# Reading the interface of a minibinder against the Sharpin ubiquitin-like domain

A loop phenylalanine stood out on the ubiquitin-like domain of human Sharpin, because a helix, a loop and a strand of this 92-residue minibinder all met at that one residue.

Target sequence: IRLQVTLEDAASAASAASSAHVALQVHPHCTVAALQEQVFSELGFPPAVQRWVIGRCLCVPERSLASYGV

Starting binder: NRRGRLLLELLSAAVFLRIYKRYEVKPSPEMRRRFRRVRRLARREGRGKSMPALIREARRYNSAVSAAAVAAGEGEEVVVRLVIGPPPGAHQ

Backbone model:
């Protein structure tokens, strides 16, 4: 699936000018950990700096992306 | 709208570059190619404006597009967010 992602900086005030949009081709049954590795490969951000939030839930690496409703 | 797409790409690139710099992350080769492509498009289609001027225009355009999306109800969907921050233990 094509996942529409809002990229944000943890240090910035929340504003539209502080975020970017990126689309990723992902498998819906991959774990969040696999997604972190894919982002490292495609964008360069190591997993350690990544925090994934879907809805209001901070994702844990062991769960599948699908389990968060995507 | 071709110019709107350029402006949003410029704004996106500026945000990416700030984050890469803040957290000392090396962009991937793919992202470096994307930034070069965006720079070329800005030179070709920027109508002689400087990069700061183009970014100001992009911010105005993005604000207008966001306001229109909110008015149409398009901003209510579940958002997948990737938040970049310091690695765990950076403050220990």
């Amino acid at each position: 699936i094509r996942l529409q992602v809002t990229l944000e900086d943890a240090a910035s005030a929340a504003s539209a000018a502080s975020s970017a949009h990126v689309a990723l081709q992902v498998h819906p049954h991959c774990t969040v950990a696999a997604l972190q590795e894919q982002v490292f490969s495609e964008l360069g951000f190591p997993p350690a700096v990544q925090r994934w939030v879907i809805g209001r839930c901070l994702c844990v690496p062991e769960r599948s992306l699908a389990s968060y409703g995507v | 709208n071709r110019r709107g797409r350029l402006l949003l790409e410029l704004l996106s690139a500026a945000v990416f570059l700030r984050i890469y710099k803040r957290y000392e992350v090396k962009p991937s080769p793919e992202m470096r190619r994307r930034f070069r492509r965006v720079r070329r498009l800005a030179r070709r289609e920027g109508r002689g404006k400087s990069m700061p001027a183009l970014i100001r225009e992009a911010r105005r355009y993005n604000s207008a597009v966001s306001a229109a999306a909110v008015a149409a109800g398009e901003g209510e969907e579940v958002v997948v967010r990737l938040v970049i921050g310091p690695p765990p233990g950076a403050h220990q």

That residue was target F45. The binder's first helix covered it along with target L7 and L43, while binder residues 79 to 85 made backbone hydrogen bonds to target segments on both sides. All structures and outcomes here were computed, with nothing measured at the bench. Each candidate was built on the best design so far, called the working design, and substitutions always refer to the binder.

## Candidate 1: V83N and P87T

Binder V83 had rested on target A10, and P87 on target A48 and V49. The predicted interaction was essentially unaffected, so neither substitution was kept. N83 added a hydrogen bond to target E8 while T87 lost V49, possibly an even trade.

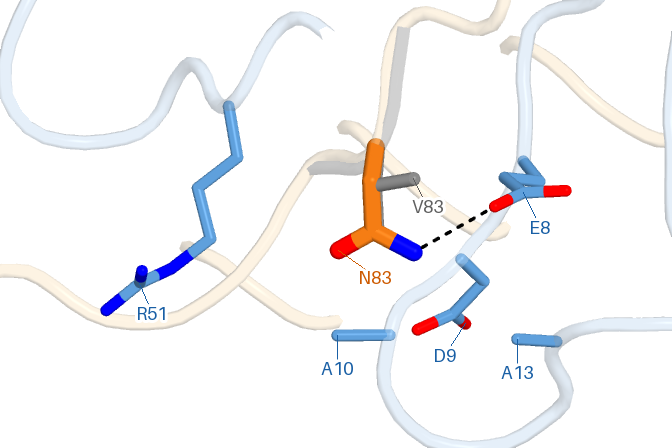
V83N near target E8, A10 and R51, with the old side chain gray, the new one orange and target residues blue. Each close-up shows one of several predicted models, with close polar atoms joined by dashes; a bond that most other predictions lack is treated as absent in the text.

## Candidate 2: S12N, K26R and V83I

Binder S12 had grazed target A20 and H21, K26 had brushed target G44, and V83 lay on target A10. Predicted affinity increased slightly, and this became the working design. N12 packed against A20 and hydrogen-bonded to the H21 backbone. That may explain the gain, since the other two positions changed little, but no substitution was isolated.

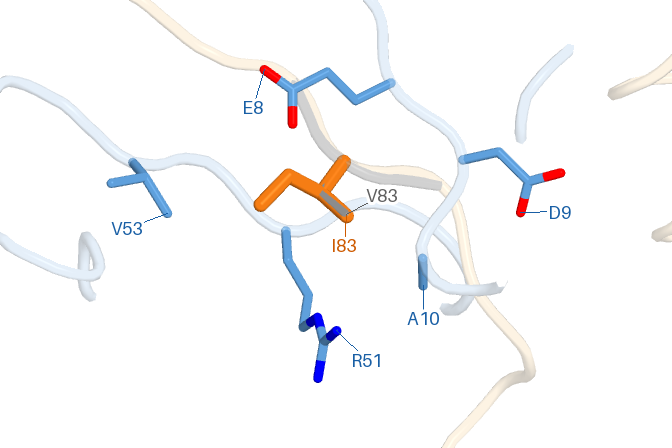
V83I beside target A10, R51 and V53.

## Candidate 3: L11N and V79R

Binder L11 had skimmed target A16 and A17, and V79 shared a backbone hydrogen bond with target G55. After these substitutions, the binder was expected to bind slightly tighter, and both were kept. N11 remained peripheral. R79 retained the backbone bond and added a salt bridge to target E8, a plausible contributor.

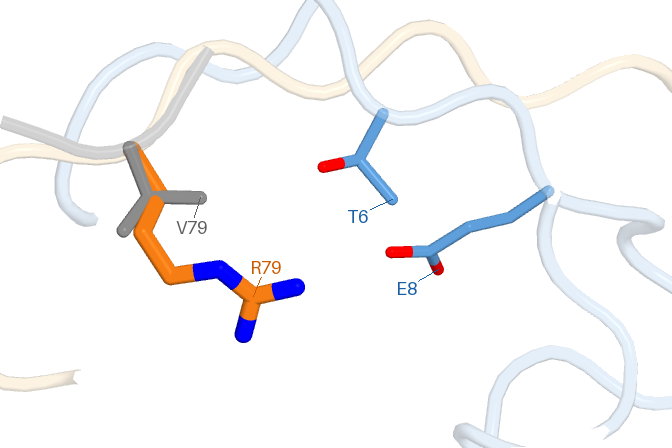
V79R with target T6 and E8.

## Candidate 4: N62A and S66A

In the binder's third helix, N62 had lightly touched target A16, A17, S19 and H21, while S66 had no lasting contact. Binding-wise, the variant was predicted to be improved, and it was carried forward. A62 made no steady contact, and A66 settled against target A16. Alanine favors helices and may also suit this alanine-rich target loop better than polar side chains do.

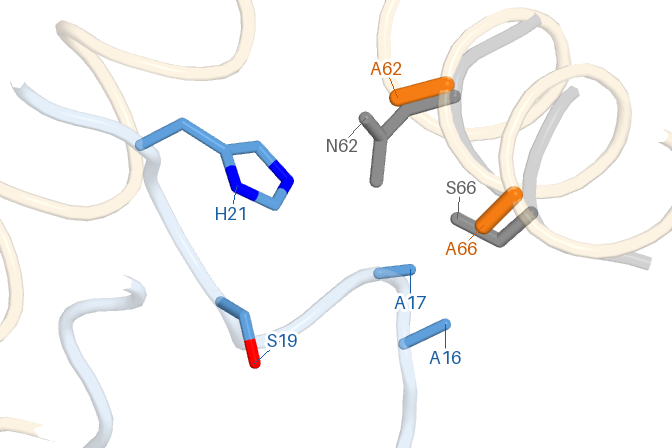
N62A and S66A with target A16, A17, S19 and H21.

## Candidate 5: L10I, S63A and V78D

Binder L10 had no regular target partner, S63 grazed target A17, and V78 brushed target I54 and G55. Computed binding was flat, so the working design stood. Neither I10 nor D78 held a contact, and A63 only skimmed A17, consistent with changes at the margin of the interface.

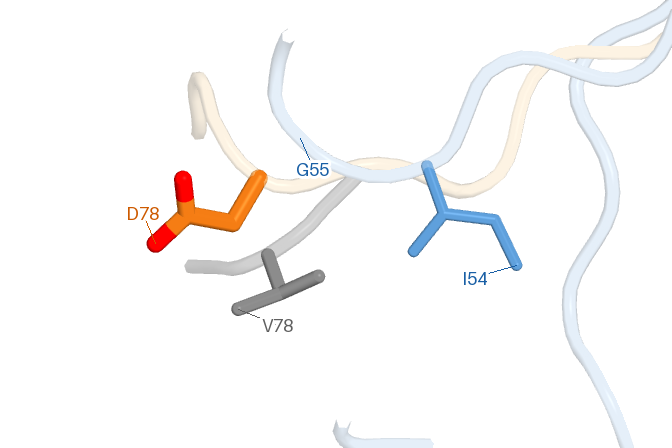
V78D near target I54 and G55.

## Candidate 6: Y20V and E30H

Binder Y20 had leaned on target F45 and hydrogen-bonded to the target L43 backbone, whereas E30 had no stable contact. The modelled interaction suffered, and the pair was dropped. V20 scarcely reached F45, and H30 found no partner. Valine lacks both tyrosine's reach and its hydroxyl, making Y20V the likelier cause.

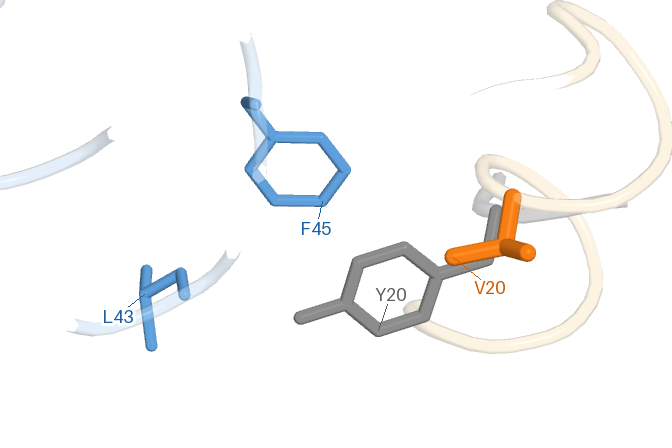
Y20V with target L43 and F45.

## Candidate 7: N1S, L10I and V78D

Binder N1 and L10 had no persistent contacts, and V78 lightly touched target I54 and G55. Predicted affinity rose slightly, and all three joined the working design. None of the new residues engaged the target steadily, although binder F16 regained a contact with target V22. The contacts did not clearly explain the gain, since candidate 5 shared that contact and two substitutions without improving.

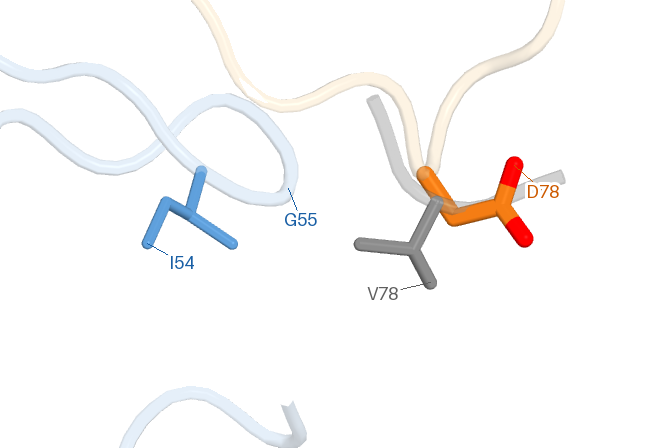
V78D alongside target I54 and G55.

## Candidate 8: V25A, E30K and G85A

Binder V25 had covered target G44, F45 and P46, E30 grazed target E42, and G85 made a backbone bond to target V49. The variant was expected to bind as before and was not kept. A25 retained only F45, K30 formed a salt bridge with E42, and A85 added packing against target R51. Gains and losses may have cancelled.

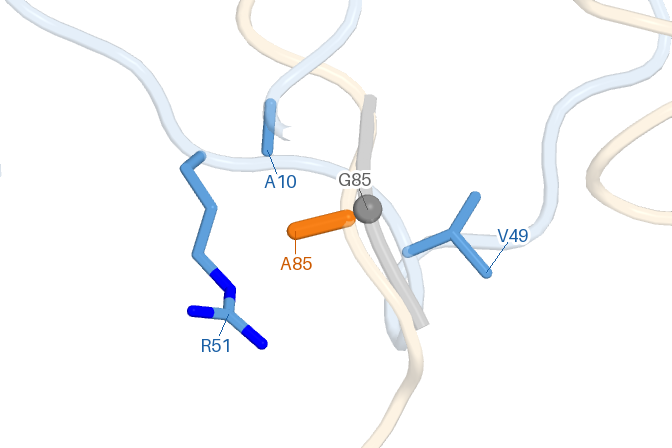
G85A with target A10, V49 and R51.

## Candidate 9: S63M and V80F

Binder S63 had just reached target A17, while V80 sat among target L3, W52 and I54. Predicted binding was unchanged, and so was the working design. M63 packed against A17, and F80 exchanged W52 for target V70. The larger ring seemed to be accommodated without an evident advantage.

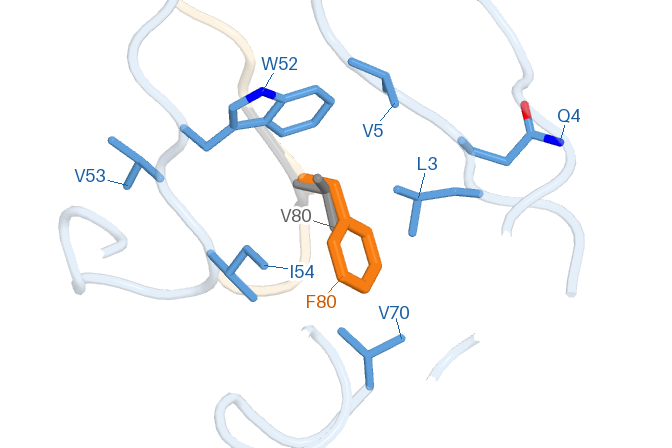
V80F among target L3, W52, I54 and V70.

## Candidate 10: M31I and R79L

Binder M31 had pressed against target L43. In the working design's model, R79 no longer bridged to target E8 and only brushed target T6, V53, I54 and G55. Computed binding went down, and both substitutions were discarded. I31 hardly reached L43, while L79 made a backbone bond to G55. Losing methionine's reach or the positive charge near E8 could each have mattered.

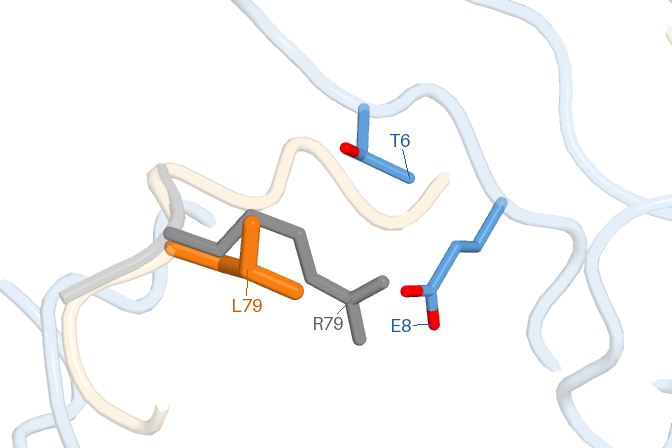
R79L near target T6 and E8.

## Candidate 11: S28K, R59Y and I83E

Binder S28 had hydrogen-bonded to the backbones of target E42 and L43, R59 lay against target A17, and I83 against target A10. The predicted interaction suffered, so the working design stayed. K28 spread over target S41 to G44 but lost both hydrogen bonds. Y59 kept A17, and E83 gained a salt bridge to target R51. Losing serine's close fit at the end of the target helix may have outweighed that bridge.

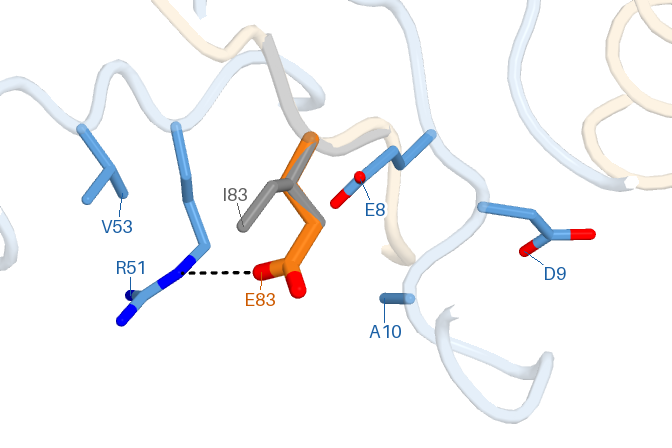
I83E with target E8, A10 and R51.

## Candidate 12: I19L, R22K and Y23T

All three original residues had met target D9: I19 by packing, R22 by a salt bridge and Y23 by a hydrogen bond. Modelled affinity decreased relative to the working design, and the set was dropped. L19 kept the same partners, and K22 preserved the bridge but lost target A11. T23 lost D9 entirely, suggesting that threonine was too short, though its effect was not separated from the others.

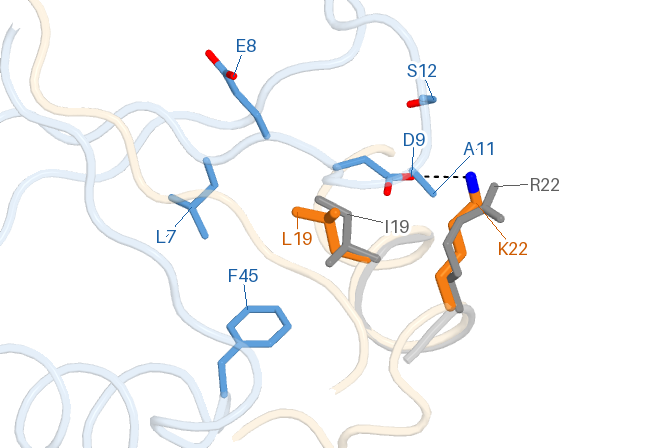
I19L and R22K with target L7, D9, A11 and F45.

## Candidate 13: G4E, S63A and G85A

Binder G4 had no steady partner, S63 skimmed target A17, and G85 bonded to the target V49 backbone. Afterward the binder was predicted to bind much as before, and nothing was kept. E4 and A63 added no contacts. As in candidate 8, A85 reached target R51 while binder I84 lost target Q50, perhaps another even exchange.

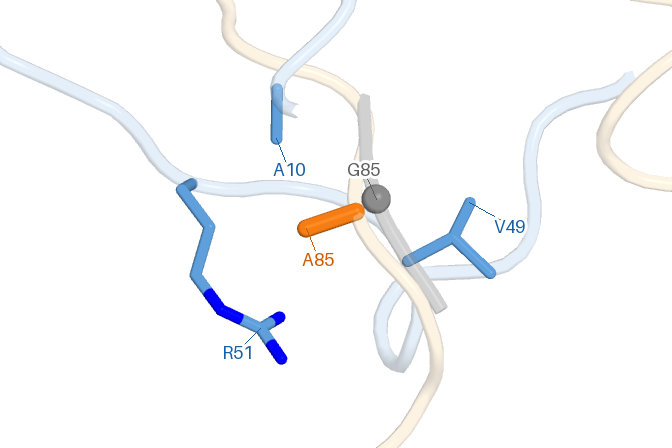
G85A beside target V49 and R51.

## Candidate 14: A66M, I83Y and P87F

Binder A66 had been lightly touching target A16, with I83 on target A10 and P87 on target A48. In the prediction, binding was impaired, and the variant was set aside. M66 only grazed target H21, but both aromatics found extra partners, including target V53 for Y83 and target R51 for F87. Meanwhile, binder I19 lost target L7 and binder F16 lost target V22, so the added bulk may have shifted the first helix.

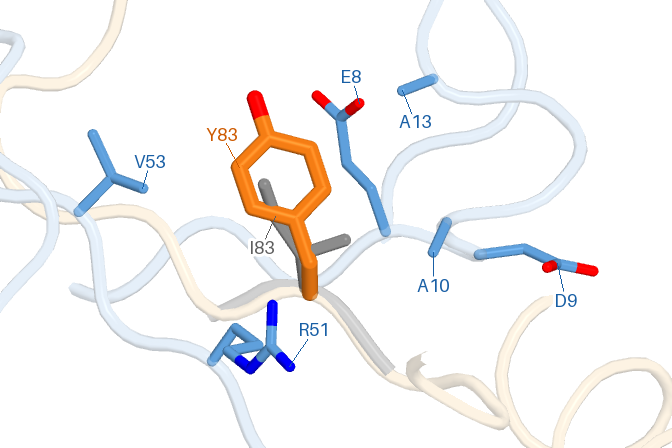
I83Y with target E8, A10, A13 and V53.

## Candidate 15: I19K, S63L and P87I

Binder I19 had nestled against target L7, D9 and F45, S63 brushed target A17, and P87 rested on target A48. Computed binding fell sharply, and none of the three was kept. K19 gained a salt bridge to D9 and a hydrogen bond to the target S18 backbone, while L63 and I87 added modest packing. However, K19 still lay against L7 and F45, and burying a charge there probably cost more than the new bonds returned.

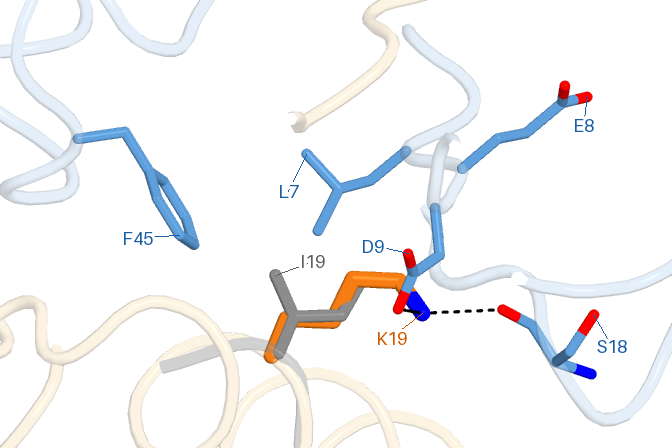
I19K among target L7, D9, S18 and F45.

## The best design and what the target wants

Candidate 7 was the best overall, with far better predicted binding than the start. It carried N1S, L10I, L11N, S12N, K26R, N62A, S66A, V78D, V79R and V83I.

Final binder: SRRGRLLLEINNAAVFLRIYKRYEVRPSPEMRRRFRRVRRLARREGRGKSMPALIREARRYASAVAAAAVAAGEGEEDRVRLIIGPPPGAHQ

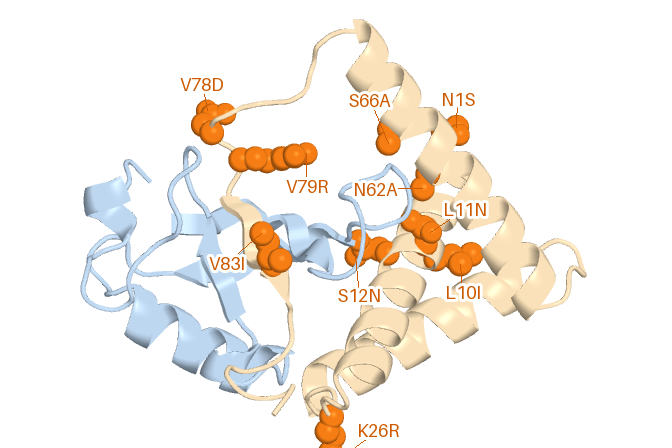
The final complex, with the target pale blue, the binder pale orange and side chains that differ from the start as orange spheres.

The predictions favor a binder helix that lays hydrophobic F16 and I19 over target L7 and F45. Around that patch they favor long side chains with polar tips: binder Y20 for the target L43 backbone, and binder R22 and Y23 for target D9. Small, hydrogen-bonding S28 and flexible, nonpolar M31 complete the binder's hold on L43.

The other anchor is the binder strand, paired through its backbone on both sides, with hydrophobic V80, L82 and I84 against target residues including L3, L7 and W52, and binder R81 bridging to target E8. Positions 16, 81, 82 and 84 were never varied, so their roles rest on modelled contacts alone. At the binder's rim, the favored combinations included asparagine at 12, alanines at 62 and 66, and arginine at 79.

Since substitutions came in groups, the cautions are inferences. The predictions disfavor a charge at binder position 19 most strongly, followed by short side chains at 20 or 23, a long one at 28, and combined bulk at 66, 83 and 87. Extra contacts did not help when the core was disturbed along with them.